# Design review: a nanobody against the 3-isopropylmalate dehydratase small subunit

Target, the small subunit of 3-isopropylmalate dehydratase: MGKIFRFGDDVNTDEIIPGRYNVTTDPKALAEHCFFEVRPDFSKTVKTGDFIVAGENFGCGSSREHAPIAIKASGVKAVIAKSFARIFYRNCINIGLPIMISDELYDLVQDGEEIEVNLKEGRINILKTGKDIRSQGFPEFILKIIDAGGIVNFLKNHDIGELEDGI

Starting nanobody: QWQLVESGGGLVQAGGSLRLSCTASGFTISRDWTAWYRQTAGNEREWVAFILDDGTSGYAKSVKGRFTISRDNAKNTVYLQMNSLKPEDTAVYYCATQKLGDGVRNPKEYWGQGTPVTVSS

Predicted structure:
Amino acid sequence: MGKIFRFGDDVNTDEIIPGRYNVTTDPKALAEHCFFEVRPDFSKTVKTGDFIVAGENFGCGSSREHAPIAIKASGVKAVIAKSFARIFYRNCINIGLPIMISDELYDLVQDGEEIEVNLKEGRINILKTGKDIRSQGFPEFILKIIDAGGIVNFLKNHDIGELEDGI
Amino acid sequence: QWQLVESGGGLVQAGGSLRLSCTASGFTISRDWTAWYRQTAGNEREWVAFILDDGTSGYAKSVKGRFTISRDNAKNTVYLQMNSLKPEDTAVYYCATQKLGDGVRNPKEYWGQGTPVTVSS
């Protein structure tokens, strides 16, 4: 269960993390400035397990991983949007930030409302109304990547074998 | 229509090798992730390996070091090279992919019908 931070359409990577903070990859520093220019209270009010809910084309703009790092480091459990920019979608998986696609949720909830999410089954429950909606679930290997904290950690911890023949 | 077709399965002695192929028709396999799964009778499908659009690959612990996933974009095909096969690798092998557009809105999963692999001792 977590609180929704509701954003609109075309939330770009500079809105998520202003470009002047790209000099660091320190997760704490990035989280402290997440949405600093468009929602300056975000970093002070977000709690672990909260959600971002957005409209179309979330994560548009540059391909920098600083944006999904900032969101993940803020404690957000998942970003749920009507659609994502393709490179942002891939960067979230690479760093282990869960994302979900829902055409319905954005129009059914208000800022600050609470939801429950089952990432594996792609289920979202809106606590205020009790309504259940379905989204795309994650394949098991994507969940393993997310649980490892991203693709780099997954590959190190799962002994990728340098892509050589088995024996 | 949009299809995935697995091939290359068969009977093989333990310690042997097989190369499975997963060929897409009606769409381009290289834009998204592709994964191999396997299933024995009465059990749930088990993930085996994945390959992402940039070529990054990963493997289940049970097959790491023995199996290699790769992709040939010109043939629209993903391969699973299976070496040092063991009787416990006996299963029906499936490939699956998630097709993404330029904006990720309604990704669809496509599955093949499977190719059986039997490893005798």

The site on the target has a helical stretch carrying Arg86, Tyr89, Arg90 and Ile93, and a largely hydrophobic patch formed by Pro139, Phe141, Ile145, Ile151 and Phe154. It also takes in Ile101 on a strand and the loops around Phe84 and Gln136. In the starting nanobody, CDR1 and CDR2 meet the arginines and the hydrophobic patch, while CDR3 lies along the target's Phe84, Tyr89 and Ile101.

All structures and outcomes here come from computational prediction, and none has been measured. Each round makes one swap in the best design so far and is compared with that design. Numbering is sequential along each chain and follows no antibody scheme.

## 1. Ser57Phe

Ser57Phe, in CDR2, leaves predicted binding about the same. The serine only grazes the target's Leu155 and Leu163, and the much larger phenylalanine still only grazes Leu155. The binder shifts on the site, and its Asp102 loses a backbone hydrogen bond with target Arg86. The ring appears to find nowhere to bury itself, and serine stays.

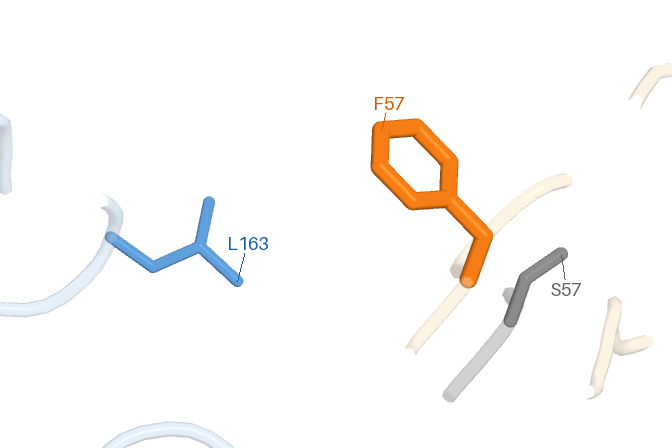
Ser57Phe near target Leu163, with the old side chain in gray, the new one in orange and the target in blue. Here and below, any dashes link polar atoms that lie close in one sampled model; a bond that most other predictions lack is treated as absent in the text.

## 2. Glu109Val

Glu109Val, in CDR3, is predicted to weaken binding. The glutamate makes marginal contact with target Pro139. With valine, the binder cannot be placed reliably on the target, so the contacts do not explain the loss. The swap is dropped.

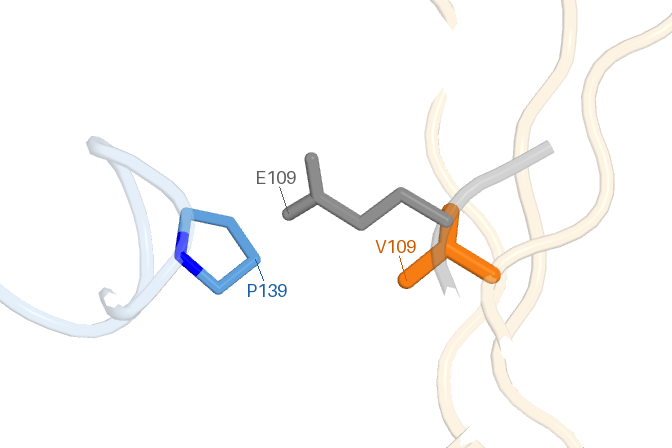
Glu109Val beside target Pro139.

## 3. Phe50Gln

Phe50Gln, in CDR2, is expected to reduce affinity sharply. The phenylalanine sits against the target's Phe141, Ile145, Ile151 and Phe154, and the glutamine variant has no dependable modelled position. A polar amide is probably a poor substitute here, since it covers less surface than the ring and these side chains offer it no hydrogen bonds. Phe50 is kept.

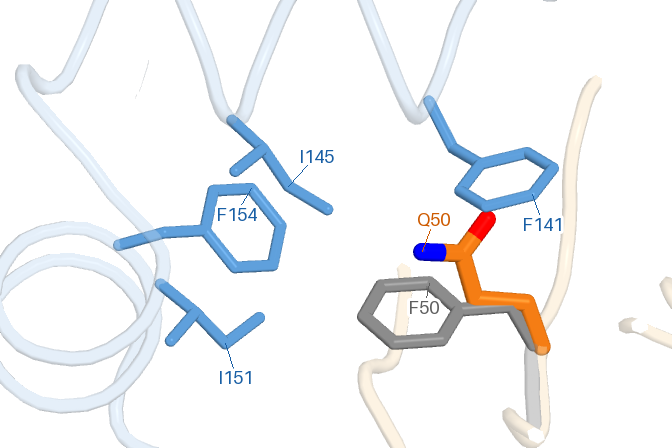
Phe50Gln laid onto the earlier design's pose, among target Phe141, Ile145, Ile151 and Phe154.

## 4. Glu109Leu

With Glu109Leu, in CDR3, the modelled interaction gets stronger. Leucine rests against target Pro139, which glutamate hardly reached, and a nonpolar side chain plausibly suits the proline ring. Hydrophobicity alone cannot be the reason, because valine fared worse than glutamate in round 2.

The binder also shifts. Its Trp33 moves from the target's Pro139 and Phe141 to Tyr89, Arg90 and Ile93, and its Asp32 loses a salt bridge with target Arg86. The gain may come from the new contact, the rearrangement or both. Leu109 is carried forward.

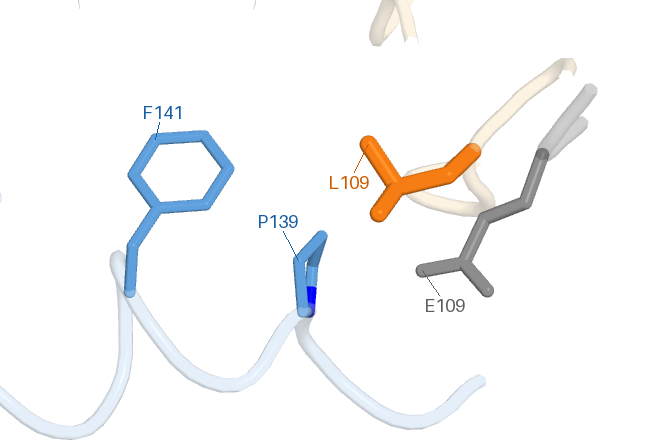
Glu109Leu with target Pro139 and Phe141.

## 5. Asp102Trp

Asp102Trp, in CDR3, is predicted to diminish binding. The aspartate lies at the fringe of the target's Ala85 and Arg86, and tryptophan finds no consistent contact. The swap may remove a useful negative charge near the arginine, or add bulk that the loop accommodates poorly. Asp102 remains.

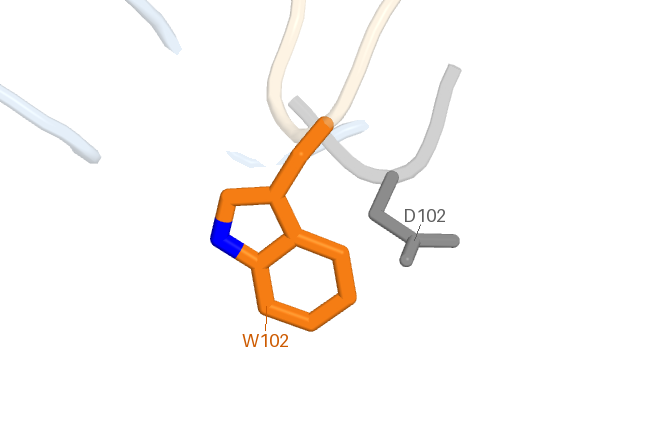
Asp102Trp, with no target residue near enough to be drawn.

## 6. Pro107Leu

Pro107Leu, in CDR3, is expected to enhance affinity. Proline contacts the target's Ile101, Gln136 and Phe138. Leucine keeps Ile101 and Gln136, trades Phe138 for Tyr89 and Gly137, and forms a backbone hydrogen bond to Gln136. Unlike proline, leucine has a backbone NH and a side chain that reaches outward, and either could help.

Elsewhere, binder Trp33 returns from the target's Tyr89, Arg90 and Ile93 to Pro139 and Phe141, and binder Val104 gains contact with target Phe84. This becomes the best design so far.

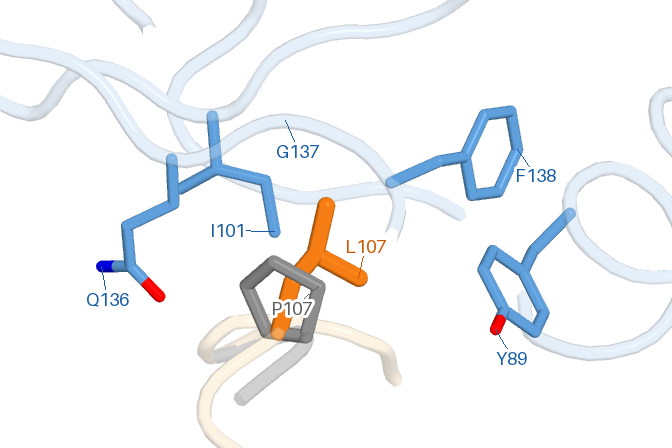
Pro107Leu among target Tyr89, Ile101, Gln136, Gly137 and Phe138.

## 7. Arg31Ser

The Arg31Ser variant, changed in CDR1, is expected to be a weaker binder. Arg31 lies against target Arg86 and hydrogen-bonds to it through the backbone, despite their like charges. Serine removes the repulsion, keeps the backbone bond and adds another hydrogen bond, which looks favorable on paper. However, the packing against Arg86 goes, as does a salt bridge from binder Lys64 to target Asp159, and these losses may outweigh the gains. Arg31 stays.

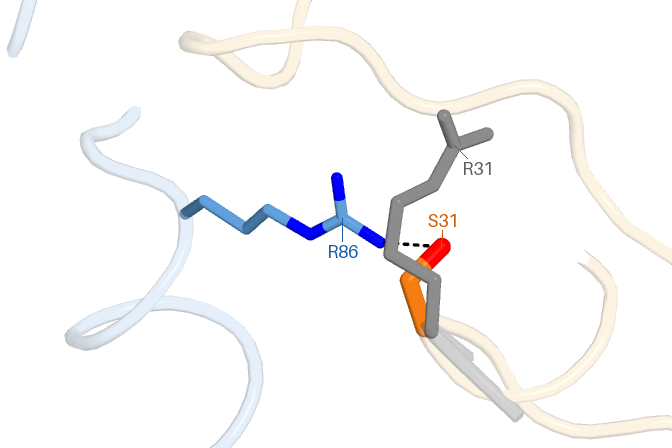
Arg31Ser next to target Arg86.

## 8. Trp33Phe

Trp33Phe, in CDR1, is predicted to boost binding. Tryptophan hydrogen-bonds to the target's Tyr89 and touches Pro139, Phe141 and Ile142. Phenylalanine gives up that bond and Pro139, but contacts Tyr89, Arg90 and Ile93 together with Phe141 and Ile142. The smaller ring seems to fit between two surfaces that tryptophan packed against only in alternation.

The binder also gains contacts from Trp47 to target Lys144 and from Gln98 to target Tyr89, plus a salt bridge from Asp53 to target Arg86. Phe33 is carried forward.

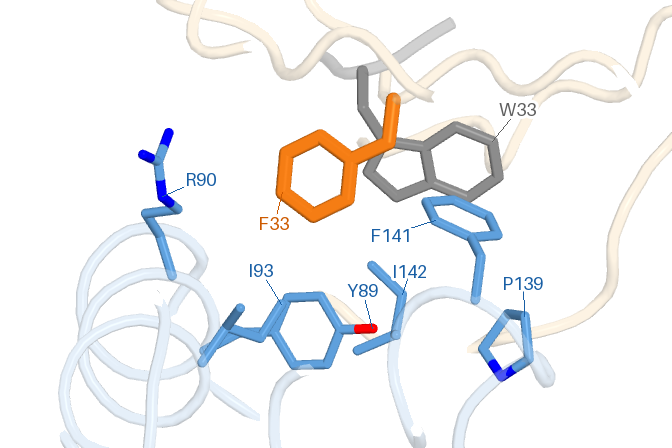
Trp33Phe with target Tyr89, Arg90, Ile93, Pro139, Phe141 and Ile142.

## 9. Ser57Ala

Ser57Ala, in CDR2, makes no appreciable difference to expected affinity. Both side chains merely brush target Leu155. Taken with round 1, this suggests a peripheral position where neither the hydroxyl nor size matters much. Serine is retained.

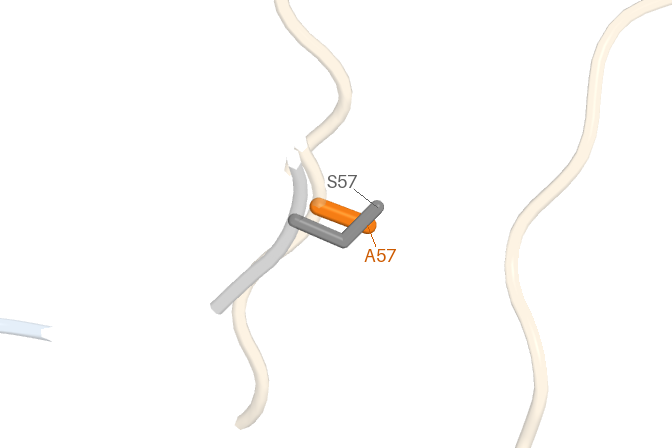
Ser57Ala, with no target residue within drawing range.

## 10. Leu107Lys

With Leu107Lys, in CDR3, the modelled interaction gets much weaker. Lysine still lies along the target's Ile101, Gln136 and Gly137, adds Phe138 and bonds to the Gln136 backbone, but it loses leucine's contact with Tyr89. Binder Gln98 also stops packing against that tyrosine, while target Arg86 loses its backbone bond with binder Asp102 and its contact with binder Val104. A charged side chain in this mostly nonpolar spot probably unsettles the wider loop. Leu107 is kept.

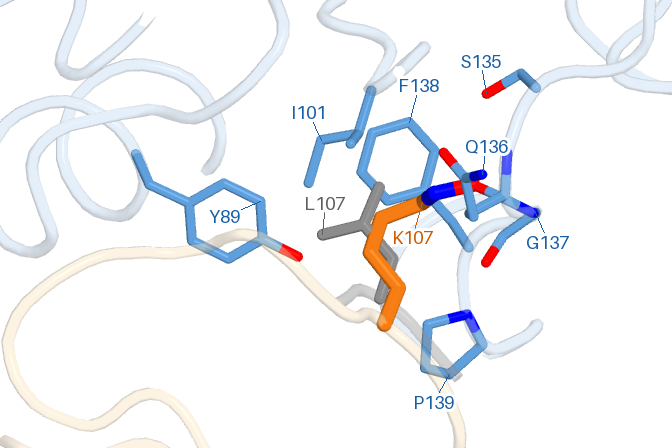
Leu107Lys with target Tyr89, Ile101 and the stretch from Ser135 to Pro139.

## 11. Leu107Pro

Leu107Pro, which restores the starting CDR3 residue, is expected to reduce affinity. Proline again touches the target's Ile101, Gln136 and Phe138, without leucine's Tyr89 and Gly137 contacts or its backbone bond to Gln136. Binder Leu100 and Asp102 lose their backbone bonds to target Arg86, and binder Val104 no longer packs against target Phe84. The result agrees with round 6, and leucine stays.

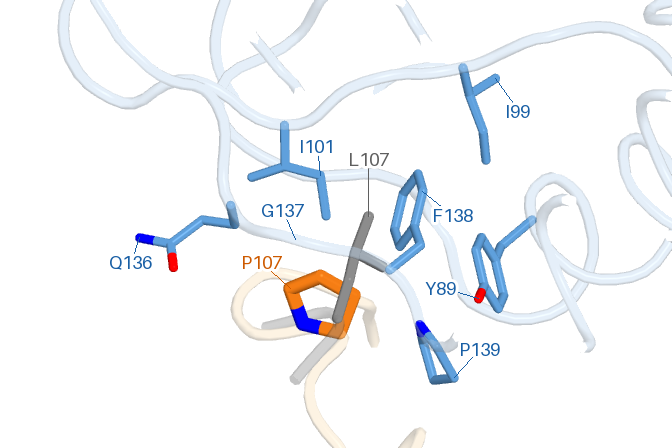
Leu107Pro with target Tyr89, Ile99, Ile101 and Gln136 to Pro139.

## 12. Gln98Trp

Gln98Trp, in CDR3, is predicted to weaken binding greatly. Glutamine hydrogen-bonds to target Tyr89 and sits against both that ring and Pro139. Tryptophan abandons Tyr89 and covers Pro139 and Phe141, while binder Leu109 loses those same partners and binder Leu107 loses target Gly137. The indole apparently displaces its neighbors as well as costing a hydrogen bond. Gln98 remains.

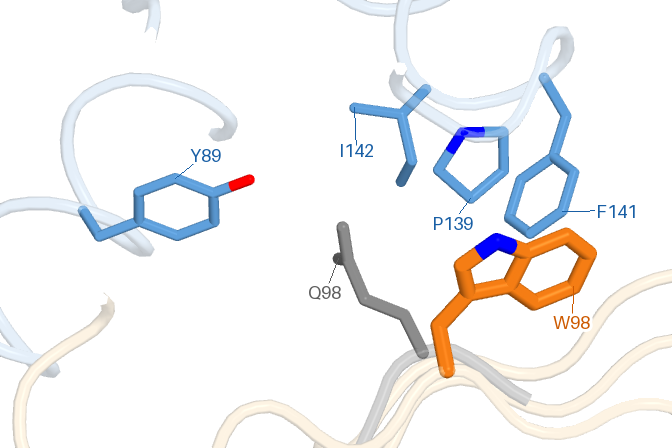
Gln98Trp among target Tyr89, Pro139, Phe141 and Ile142.

## 13. Val104Trp

Val104Trp, in CDR3, is expected to give a far weaker binder. Valine nestles against the target's Phe84, Arg86 and Tyr89, with a hydrogen bond between its backbone and that of Phe84. The tryptophan variant yields no trustworthy arrangement of the complex. A likely reason is that the indole is too large for a place where the two backbones come so close. Val104 is kept.

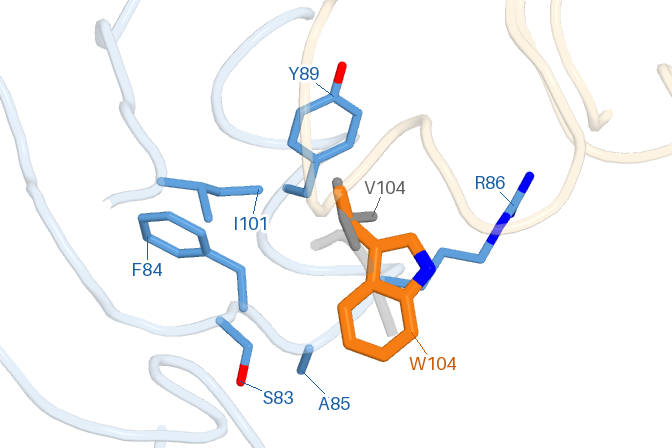
Val104Trp with target Ser83 to Arg86, Tyr89 and Ile101.

## 14. Leu109Val

After Leu109Val, in CDR3, the modelled interaction is essentially unchanged. Leucine now contacts the target's Pro139 and Phe141, and valine keeps only Pro139. Valine was unfavorable in round 2, so its effect seems to depend on the rest of the binder, perhaps because Phe33 and Leu107 now help hold the complex in place. The best design so far keeps Leu109.

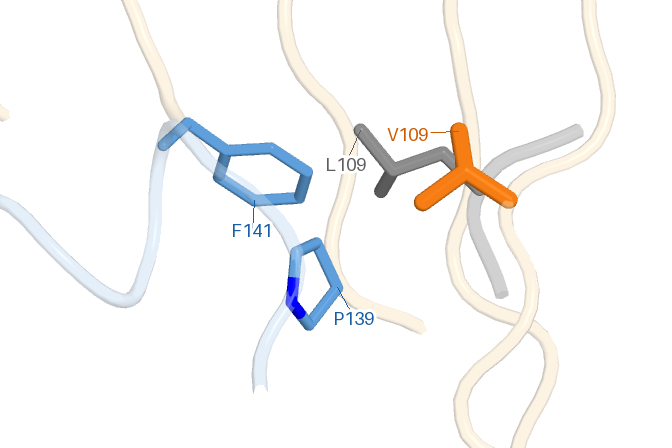
Leu109Val beside target Pro139 and Phe141.

## 15. Asp54Thr

Asp54Thr, in CDR2, is predicted to diminish binding. Aspartate forms a salt bridge with target Arg90, whereas neutral threonine only leans against it. Binder Phe33 loses target Ile93, binder Leu52 loses target Arg90, and binder Leu100 loses its backbone bond to target Arg86. A new salt bridge from binder Lys61 to target Asp165 evidently does not compensate. The charge pair with Arg90 probably helps seat CDR2, and Asp54 stays.

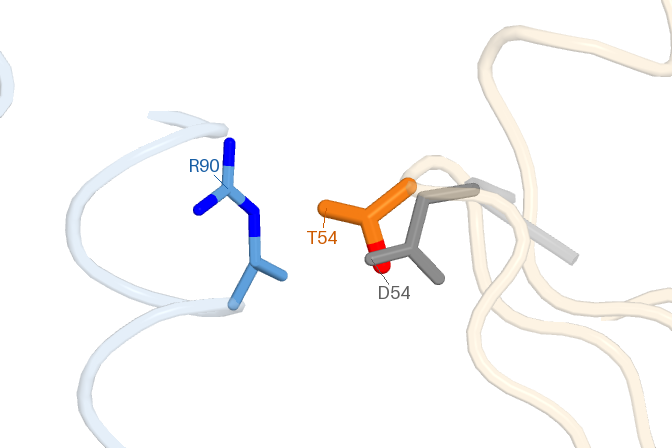
Asp54Thr next to target Arg90.

## 16. Thr56Ile

Expected affinity holds about level with Thr56Ile, in CDR2. Threonine touches target Ile151, and isoleucine reaches Leu155 as well. The added hydrophobic contact brings no clear benefit, possibly because it lies at the edge of the patch. The swap is not adopted.

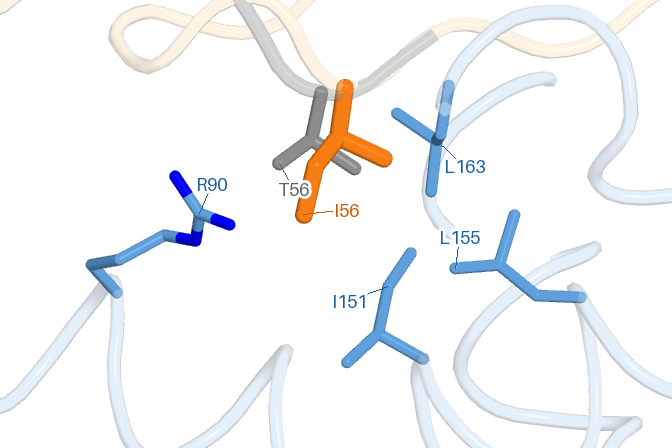
Thr56Ile with target Arg90, Ile151, Leu155 and Leu163.

## 17. Gly103Ile

Gly103Ile, in CDR3, is predicted to strengthen binding. Glycine scarcely meets target Phe84, while isoleucine extends to target Asn57 in a nearby loop. Binder Val104 gives up its packing against target Phe84. The branched side chain may help by covering new surface or by making CDR3 less flexible. Ile103 joins the best design so far.

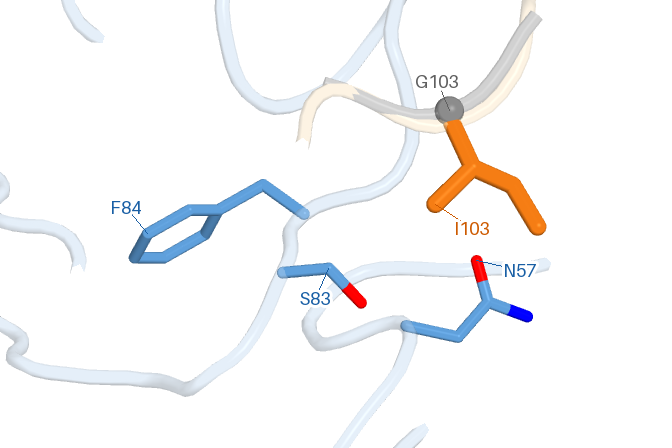
Gly103Ile with target Asn57, Ser83 and Phe84.

## 18. Leu107Pro

Leu107Pro, now made with Ile103 in CDR3, is expected to reduce affinity severely. Leucine contacts the target's Tyr89, Ile99, Ile101, Gln136 and Gly137 and makes its backbone bond to Gln136. Proline falls back to Ile101, Gln136 and Phe138. Binder Arg31 also stops packing against target Arg86, and binder Tyr37 loses a hydrogen bond to target Glu140. The penalty is larger than in round 11, perhaps because leucine now reaches Ile99 too. Leu107 is retained.

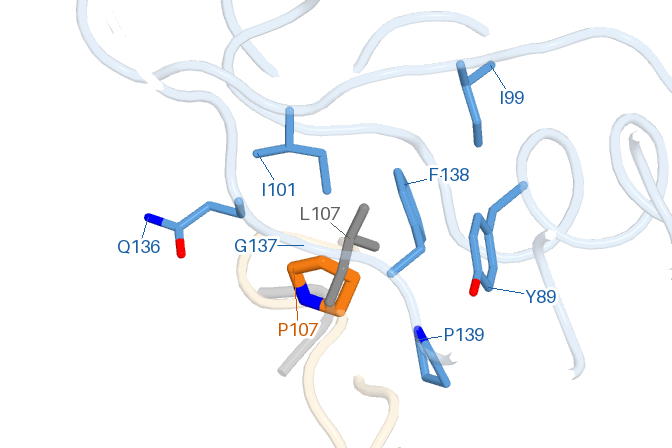
Leu107Pro among target Tyr89, Ile99, Ile101 and Gln136 to Pro139.

## The best design overall

The best design comes from round 17 and carries Trp33Phe + Gly103Ile + Pro107Leu + Glu109Leu. It is expected to be a far stronger binder than the starting nanobody, and its interface is predicted with confidence.

Its sequence: QWQLVESGGGLVQAGGSLRLSCTASGFTISRDFTAWYRQTAGNEREWVAFILDDGTSGYAKSVKGRFTISRDNAKNTVYLQMNSLKPEDTAVYYCATQKLGDIVRNLKLYWGQGTPVTVSS

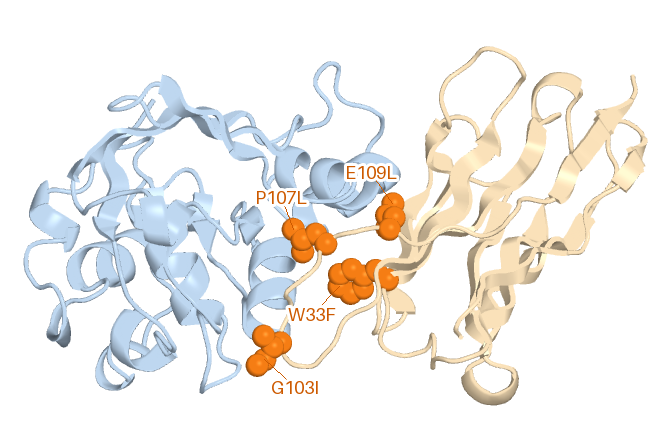
The whole final complex, with the target in pale blue, the binder in pale orange and the side chains that differ from the start as orange spheres.

## What this target wants from a binder

The predictions favor a hydrophobic center built from well-fitted side chains. The binder's Phe50 covers the target patch of Phe141, Ile145, Ile151 and Phe154, where glutamine fares badly. At binder position 33, phenylalanine is preferred to tryptophan and spans the target's Tyr89 and Phe141.

In CDR3, the predictions favor aliphatic residues: Leu107 against the target's Tyr89, Ile99 and Ile101, a compact Val104 at the backbone of target Phe84, and Ile103 toward target Asn57. Leucine is the more dependable choice at binder position 109, over target Pro139, although valine matches it in a later design.

The favored polar contacts are the hydrogen bond from binder Gln98 to target Tyr89 and the salt bridge from binder Asp54 to target Arg90. Binder Asp53 also pairs with the target's arginines but is untested. Near target Arg86, the binder's Arg31 and Asp102 each outperform the one alternative tried. Binder positions 56 and 57 tolerate the swaps made there without predicted gain.

The predictions argue against tryptophan at binder positions 98, 102 and 104, proline or lysine at 107, and loss of the acid at 54. Several of these swaps also disturb contacts made by other binder residues, so each is best judged across the whole modelled interface.